Changing an antibody's contacts with a bacterial dehydratase-like protein

The target was a putative pterin-4-alpha-carbinolamine dehydratase from the bacterium Zhouia amylolytica. Enzymes of this family help recycle the pterin cofactor used by aromatic amino acid hydroxylases.

Target sequence: MSILSEDLIKIKLQELEYWDYIDGALHTSLDFKSFRDAFAMMTRIAFEAEAQNHHPDWSNVYNNLSIKLFTHDAGGVTEKDIKMATSIENIIKGE

The binder was an antibody Fv, with a heavy chain (HC) and a light chain (LC). Residues were numbered sequentially along each chain.

Starting binder sequence: VH: DVQLQESGPSLVKPSQTLSLTCSVTGDSKFVASRSWIRKFPGNRLEYMGYVSNNRETYYNPSLKSRISITRDTSKNQYYLDLNSVTTEDTATYYCANLRLNYWGQGTLVTVSA VL: DIVLTQSPATLSVTPGNSVSLSCRASQSVSALLHWYQQKSHESPRLLIKYAETRESGIPSRFRGRGRGTRFRLSINSVETEDFGMYFCQQDKTNPYTFGGGTKLEIK

Folding the sequences together gives this model.
Amino acid sequence: MSILSEDLIKIKLQELEYWDYIDGALHTSLDFKSFRDAFAMMTRIAFEAEAQNHHPDWSNVYNNLSIKLFTHDAGGVTEKDIKMATSIENIIKGE
Amino acid sequence: DVQLQESGPSLVKPSQTLSLTCSVTGDSKFVASRSWIRKFPGNRLEYMGYVSNNRETYYNPSLKSRISITRDTSKNQYYLDLNSVTTEDTATYYCANLRLNYWGQGTLVTVSA
Amino acid sequence: DIVLTQSPATLSVTPGNSVSLSCRASQSVSALLHWYQQKSHESPRLLIKYAETRESGIPSRFRGRGRGTRFRLSINSVETEDFGMYFCQQDKTNPYTFGGGTKLEIK
Repeated sequence: MSILSEDLIKIKLQELEYWDYIDGALHTSLDFKSFRDAFAMMTRIAFEAEAQNHHPDWSNVYNNLSIKLFTHDAGGVTEKDIKMATSIENIIKGE
Repeated sequence: DVQLQESGPSLVKPSQTLSLTCSVTGDSKFVASRSWIRKFPGNRLEYMGYVSNNRETYYNPSLKSRISITRDTSKNQYYLDLNSVTTEDTATYYCANLRLNYWGQGTLVTVSA
Repeated sequence: DIVLTQSPATLSVTPGNSVSLSCRASQSVSALLHWYQQKSHESPRLLIKYAETRESGIPSRFRGRGRGTRFRLSINSVETEDFGMYFCQQDKTNPYTFGGGTKLEIK
């Protein structure tokens, strides 16, 4: 799996409102109205991560969900990360 | 549909801090990364900086640490503070998304004695 | 900072004719160059993103091309609503920068 250049990452992120490229990885931070809503969203994302066999590096504190995507085996951001970020974007926009 | 609206004083005296608010309304389910841009008299545009949804900030070095961009997640509001203003800071101030594909209406701020 | 130089500063055109606006970058910005229109008393409006892609809702008479340091915006068959200011903008390198603008006005 080939590491994407920063320029190509920016182009591929053009349709993703909530994702930024920071320190070699894709990042988002989502604030929900409640812990229940954050956990429910994590559950939906978890099913997608299992389906793609690509799992985020994420953390949850109360109503905040922070997600980091990168491909460990490649040592950078790959198409797998873009695909997962796009799936998550569609989930959160579609709710 | 997301809508951005800048608000704040239209007149600020030299040496004071210019403080503006960007309010986000419409179909915005989560806090996103937001930018501030200003347009000087004479049609010169200057990118001022952003705050990301991950609370990372970037500030244009031209503003020499006079600038602070913050946010209030519960209100879905973003704030611009520009310290120690001079008449050269007279401009129309805009908030926008990080990729600058949609902008607020803009607010004219005049700095004069 | 990456300097974007737009030419000409002012372009006078009769509606129905076609025009081309130039933006030159002081160093390569790859394809990370965007075009905006700003009419009097309005906010900037994104026309072309990533050098060549029209933003949704932008008429097909607007076309962008270029890569690296040289970029052009073409307007085929200029309409009366097209008069106003046009700016290029790069987001390859922070700080993001804008060109000085081209004023498109009626001849």

The site combined helical target residues (Asp7, Lys10, Ile11, Leu13, Gln14), a loop (Leu16 to Trp19) and strands running from Asp20 to Ile22 and from His27 to Asp31. It therefore offered acidic groups, greasy patches and exposed backbone. At the start, the heavy chain covered the loop and strands, while the light chain sat mainly on the helix around target Lys10.

Both the structures and the verdicts on binding were computed, drawn from predicted complexes and the scores of their interfaces; nothing was measured. Each design was built from the best design so far, and replaced it only if judged better.

The first design combined HC Arg34→His with LC Leu32→Val, and it was far inferior by the score. Both residues sat in the first CDR of their chains. HC Arg34 had only grazed target Glu17, and His34 made no lasting contact. LC Leu32 had lain against target Asp7, Lys10 and Ile11, whereas Val32 touched none of them, perhaps because it is shorter. The two effects could not be separated.

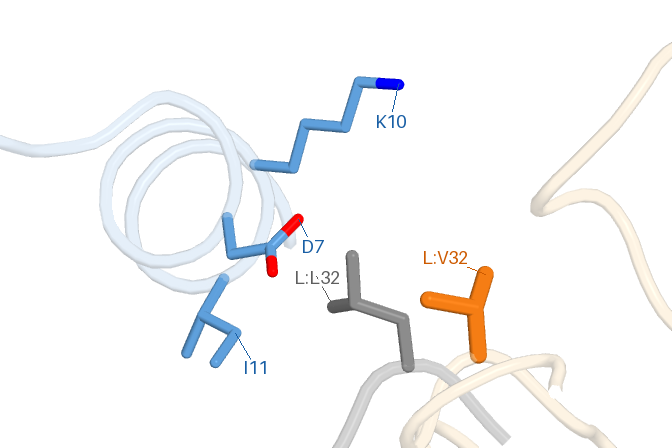
LC Leu32→Val near target Asp7, Lys10 and Ile11, with the old side chain in gray, the new one in orange and the target's residues in blue. The close-ups each come from a single predicted structure, whose polar contacts are dashed; a bond that most other predictions lack is treated as absent in the text.

Next came HC Ser52→Leu, in CDR-H2. This design was predicted to bind more tightly, and became the best design so far. Ser52 had only brushed target Asp20, while Leu52 packed against both Asp20 and Ile22. A likely reason is that a larger, greasy side chain suited the neighboring isoleucine.

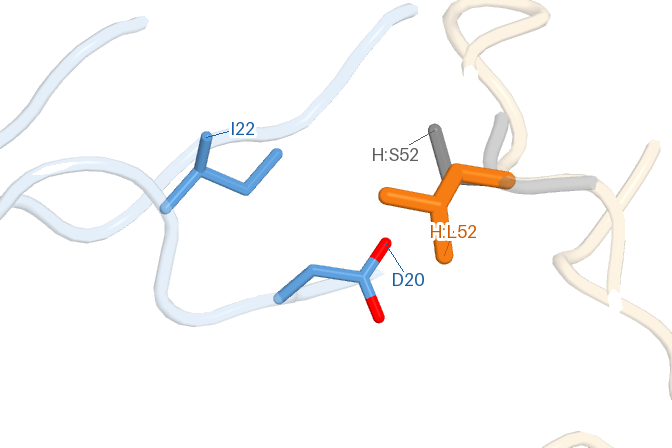
HC Ser52→Leu beside target Asp20 and Ile22.

HC Arg99→His, in CDR-H3, was predicted to impair binding. The Arg99 side chain had hydrogen-bonded to the backbone of target Leu13, Leu16 and Trp19. His99 kept only the bond to Leu13, though it also rested on Gln14. A new salt bridge between HC Arg34 and target Glu17 did not rescue the score. The shorter histidine probably could not serve all three backbone sites.

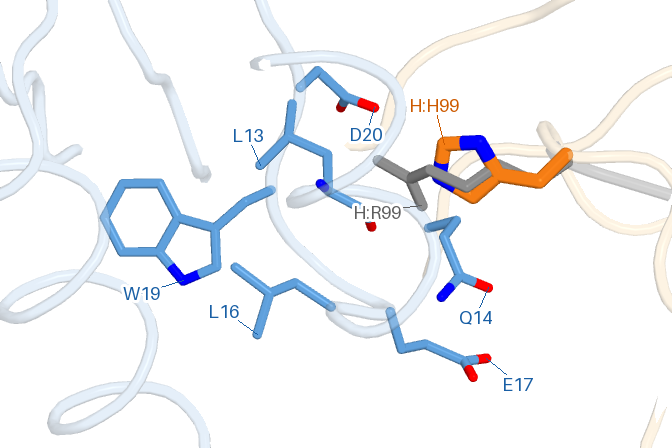
HC Arg99→His with target Leu13, Gln14, Leu16, Glu17, Trp19 and Asp20.

The following design paired HC Phe30→Tyr in CDR-H1 with HC Asn53→His in CDR-H2, and was less likely to bind, by the model. Tyr30 still covered target Tyr18, Leu30 and Ile92, but lost Asp31 and Phe32. Asn53 had hydrogen-bonded to Thr28 and to the backbone of Tyr18 and Ser29 on the target; His53 packed over the strands without any of those bonds. Their loss may have mattered, but the pair hid each substitution's share.

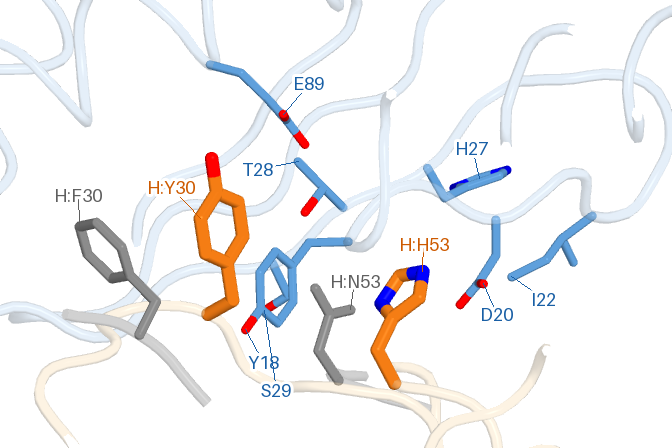
HC Phe30→Tyr and HC Asn53→His around target Tyr18, Asp20, Ile22, His27, Thr28, Ser29 and Glu89.

HC Ser33→Ala, in CDR-H1, was then joined with HC Asn53→His. The result was predicted to bind much more weakly than the best design so far. Ser33 had hydrogen-bonded to target Asp20, which alanine's side chain cannot do. His53 again lost all of Asn53's hydrogen bonds and lay against target His27 and Ser29. Fewer polar contacts fit the drop, though its division between the two substitutions stayed unknown.

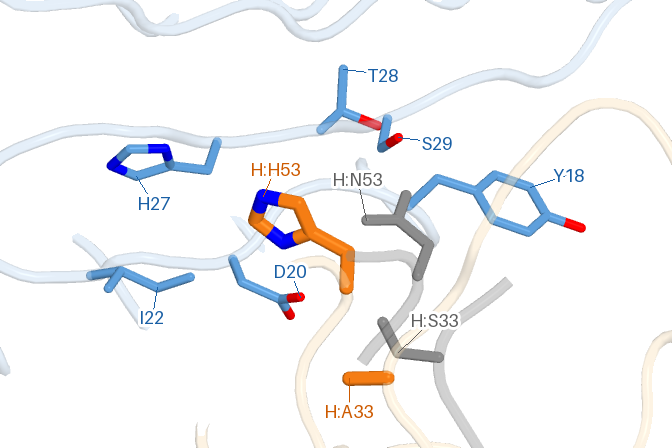
HC Ser33→Ala and HC Asn53→His near target Tyr18, Asp20, Ile22, His27, Thr28 and Ser29.

HC Leu98→Met, in CDR-H3, left the score essentially level, so the best design so far was kept. Both side chains made only slight contact with target Asp20. Swapping one greasy residue for another of similar size would be expected to change little here.

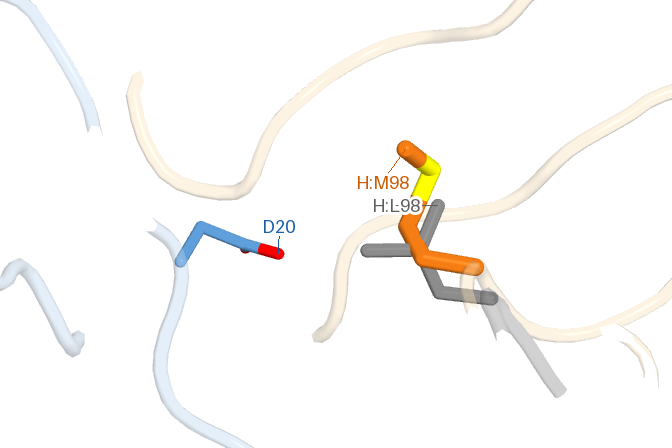
HC Leu98→Met beside target Asp20.

HC Phe30→Leu and HC Leu52→Ile were made together, and the design was far inferior by the score. Leu30 touched only target Tyr18, where Phe30 had also reached Leu30, Asp31, Phe32 and Ile92. Ile52 kept target Ile22 but lost Asp20. The smaller, non-aromatic residue at HC 30 probably covered less surface, but the blame could not be assigned to either substitution alone.

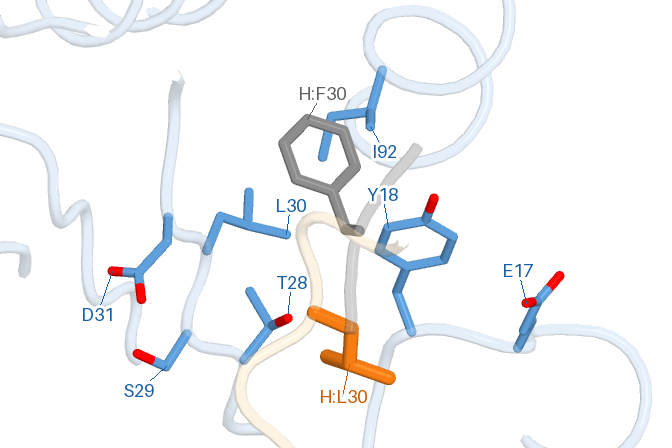
HC Phe30→Leu with target Glu17, Tyr18, Thr28, Ser29, Leu30, Asp31 and Ile92.

With HC Arg99→Gln, binding was again predicted to be weaker. Gln99 made only fleeting contact with target Leu13 and Glu17, and all of Arg99's hydrogen bonds to the target backbone were gone. Glutamine is polar, but it is shorter than arginine and uncharged, which may explain the loss.

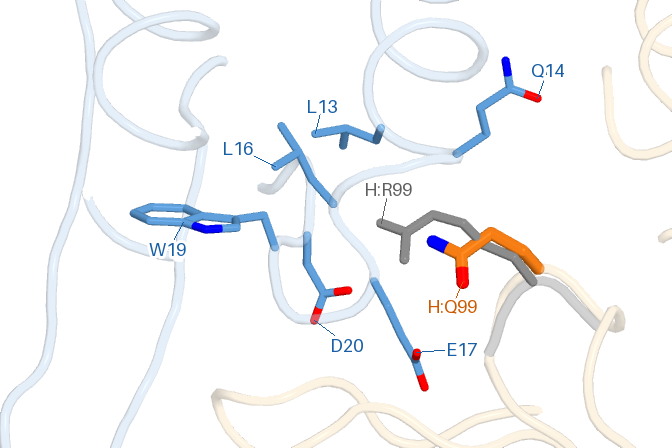
HC Arg99→Gln with target Leu13, Gln14, Leu16, Glu17, Trp19 and Asp20.

HC Glu56→Arg in CDR-H2 and LC Asp91→Phe in CDR-L3 were introduced together. This design was superior by the score and was carried forward. Arg56 formed a salt bridge with target Asp23, replacing an acidic residue with a basic one near an acid. Phe91 lay against target Lys10, in place of a hydrogen bond from the Asp91 backbone. HC Arg99 also gained a salt bridge with target Asp20. The gain belonged to the pair, since neither substitution was tested alone.

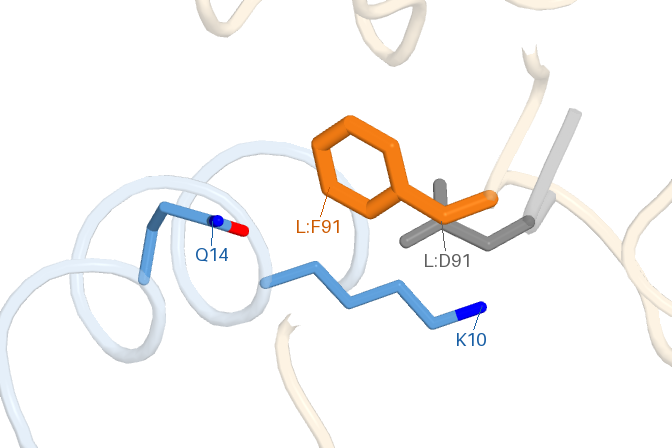
LC Asp91→Phe near target Lys10 and Gln14.

HC Asn54→Thr, in CDR-H2, brought no real change in predicted binding and was not kept. Thr54 settled against target Thr28 and Ser29, which Asn54 had hardly met, but neighboring HC Asn53 lost its packing on Ser29. The small gain and small loss may have offset each other.

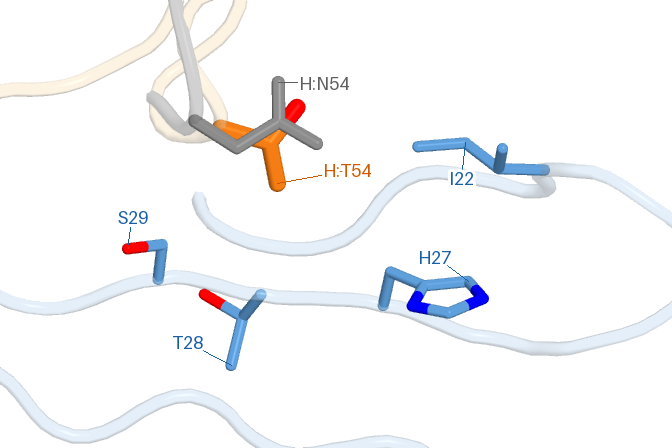
HC Asn54→Thr near target Ile22, His27, Thr28 and Ser29.

HC Asn101→Gln, in CDR-H3, also scored about level with the best design so far, which stayed in place. The Gln101 side chain gained a hydrogen bond to the backbone of target Gln14, while the backbone of HC Arg99 lost its own bond to that residue. One bond seems to have been traded for another.

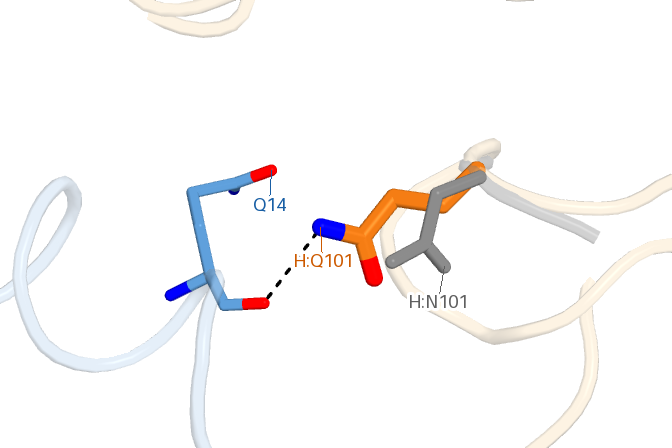
HC Asn101→Gln beside target Gln14.

HC Arg99→Pro was much less likely to bind, by the model. Pro99 held no lasting contact with the target, so the hydrogen bonds, the packing on Leu13 and Gln14 and the salt bridge with Asp20 all disappeared. Proline's small, uncharged side chain could not replace them.

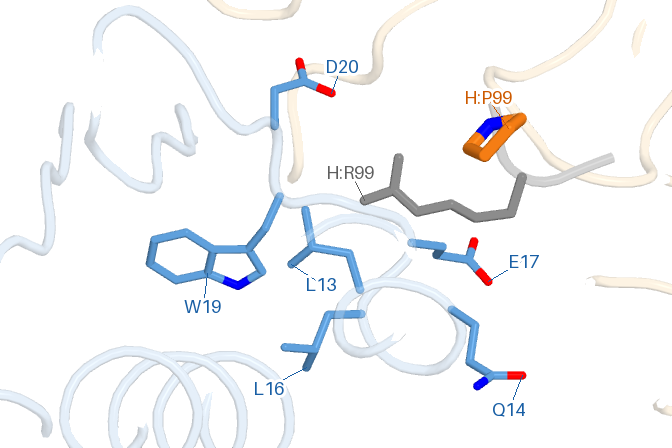
HC Arg99→Pro with target Leu13, Gln14, Leu16, Glu17, Trp19 and Asp20.

HC Val31→Ser, in CDR-H1, was predicted neither to improve nor to impair binding noticeably, and it was set aside. Both residues stayed at the margin of target Tyr18. Nearby, HC Arg71 lost its salt bridge with target Asp31 while HC Thr73 gained a hydrogen bond to it. A position with so little contact would be expected to tolerate the change.

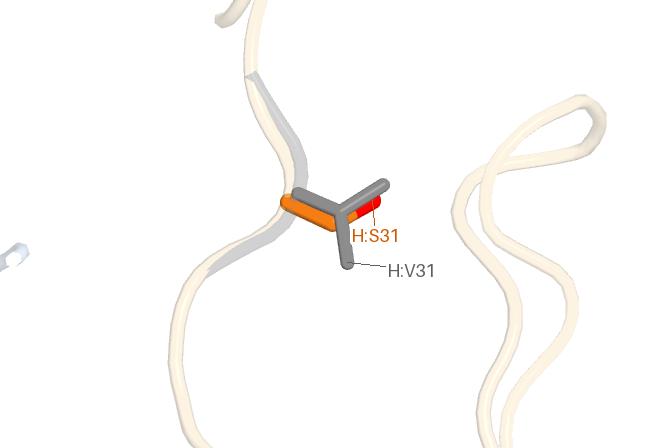
HC Val31→Ser, with no target residue close enough to be drawn.

HC Leu52→Asn was combined with LC Tyr50→Trp, in CDR-L2, and the design was inferior by the score. Asn52 hydrogen-bonded to target Asp20 but gave up the packing on Asp20 and Ile22. Trp50 still lay against target Ile11 and Gln14, but lost Tyr50's hydrogen bond to Glu15. HC Ser33 lost its bond to Asp20 as well. Less greasy contact with Ile22 may have contributed, though the two substitutions were not separated.

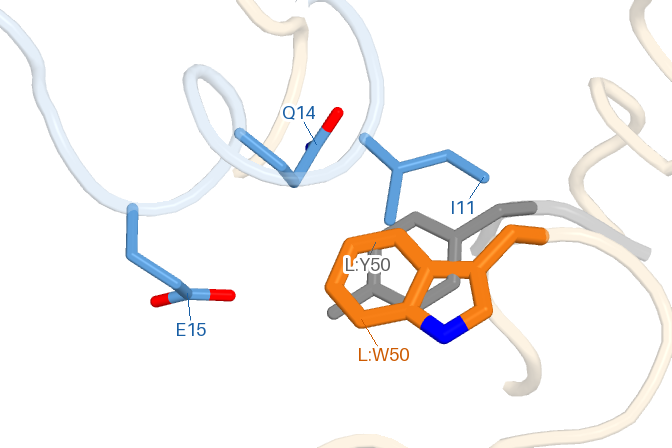
LC Tyr50→Trp near target Ile11, Gln14 and Glu15.

HC Asn54→Thr returned, this time with HC Leu98→His. The design was predicted to bind more tightly, and it became the best design so far. Thr54 packed against target Ile22 and Thr28, while His98 only skirted Asp20, much as Leu98 had. Since Thr54 alone had made no real difference, the gain depended on His98 or on the combination. The contacts did not explain it.

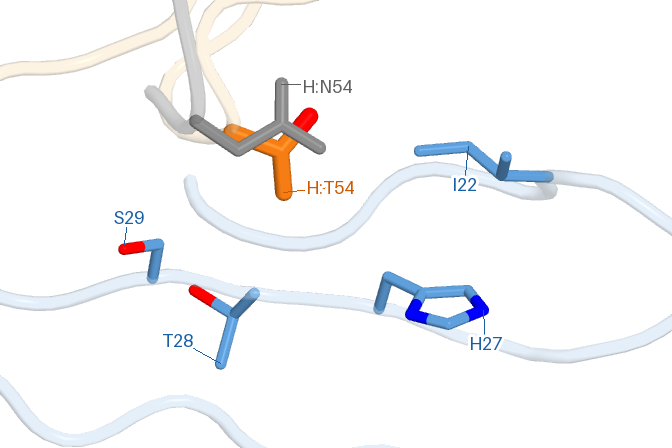
HC Asn54→Thr near target Ile22, His27, Thr28 and Ser29.

Finally, HC Asn53→Arg was tried with LC Tyr50→Trp, and the score hardly moved, so the best design so far stood. The Arg53 side chain hydrogen-bonded to the backbone of target Glu17 and Tyr18, but lost Asn53's bonds to Thr28 and Ser29. Trp50 again lost the bond to Glu15. New polar contacts may have balanced the lost ones.

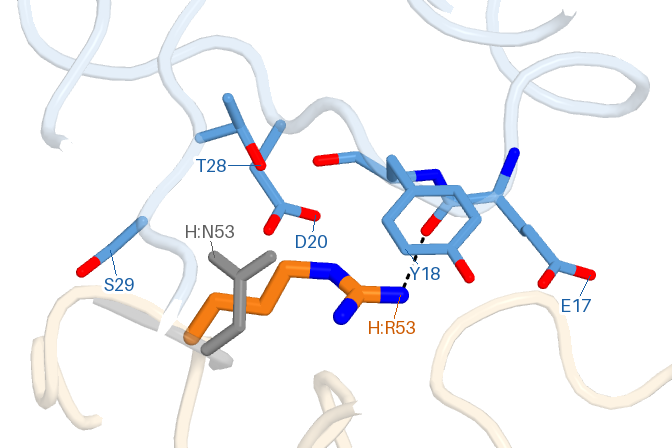
HC Asn53→Arg near target Glu17, Tyr18, Asp20, Thr28 and Ser29.

The best design overall was therefore the one that introduced HC Thr54 and His98 together, on top of HC Leu52, HC Arg56 and LC Phe91. It was far superior to the starting binder by the score.

Final binder sequence: VH: DVQLQESGPSLVKPSQTLSLTCSVTGDSKFVASRSWIRKFPGNRLEYMGYVLNTRRTYYNPSLKSRISITRDTSKNQYYLDLNSVTTEDTATYYCANHRLNYWGQGTLVTVSA VL: DIVLTQSPATLSVTPGNSVSLSCRASQSVSALLHWYQQKSHESPRLLIKYAETRESGIPSRFRGRGRGTRFRLSINSVETEDFGMYFCQQFKTNPYTFGGGTKLEIK

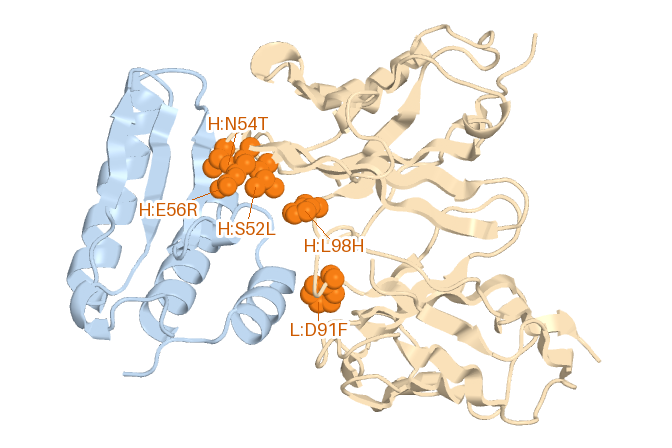
The whole final complex, with the target in pale blue, the binder in pale orange and the side chains that differ from the start as orange spheres.

For this target, the predictions most clearly favored arginine at HC 99, where a long, basic side chain reached the backbone of target Leu13, Leu16 and Trp19. Histidine, glutamine and proline each scored worse there on their own. At HC 52 they favored leucine against target Asp20 and Ile22: its gain over serine was isolated, while isoleucine and asparagine were tested only in weaker pairs.

Other lessons were less certain. The predictions favored keeping phenylalanine at HC 30, over target Tyr18, Leu30 and Ile92, and serine at HC 33, bonded to Asp20, but their replacements were always tested alongside other changes. At HC 53, asparagine's hydrogen bonds seemed worth keeping; histidine appeared only in weaker pairs, whereas arginine appeared in a pair that held level. On the light chain, leucine at 32 suited the helix around target Lys10, and tyrosine at 50 offered a bond to Glu15 that tryptophan lost, though again no substitution was isolated. Arginine at HC 56, facing target Asp23, and phenylalanine at LC 91, against Lys10, were favored as a pair, as were threonine at HC 54 and histidine at HC 98.

Overall, the predictions favored basic side chains facing the target's acids and exposed backbone, and greasy or aromatic ones over Ile22, Tyr18 and Leu30. They advised against shortening HC Arg99, and urged caution about giving up hydrogen bonds to the strands or trimming side chains that covered greasy surface.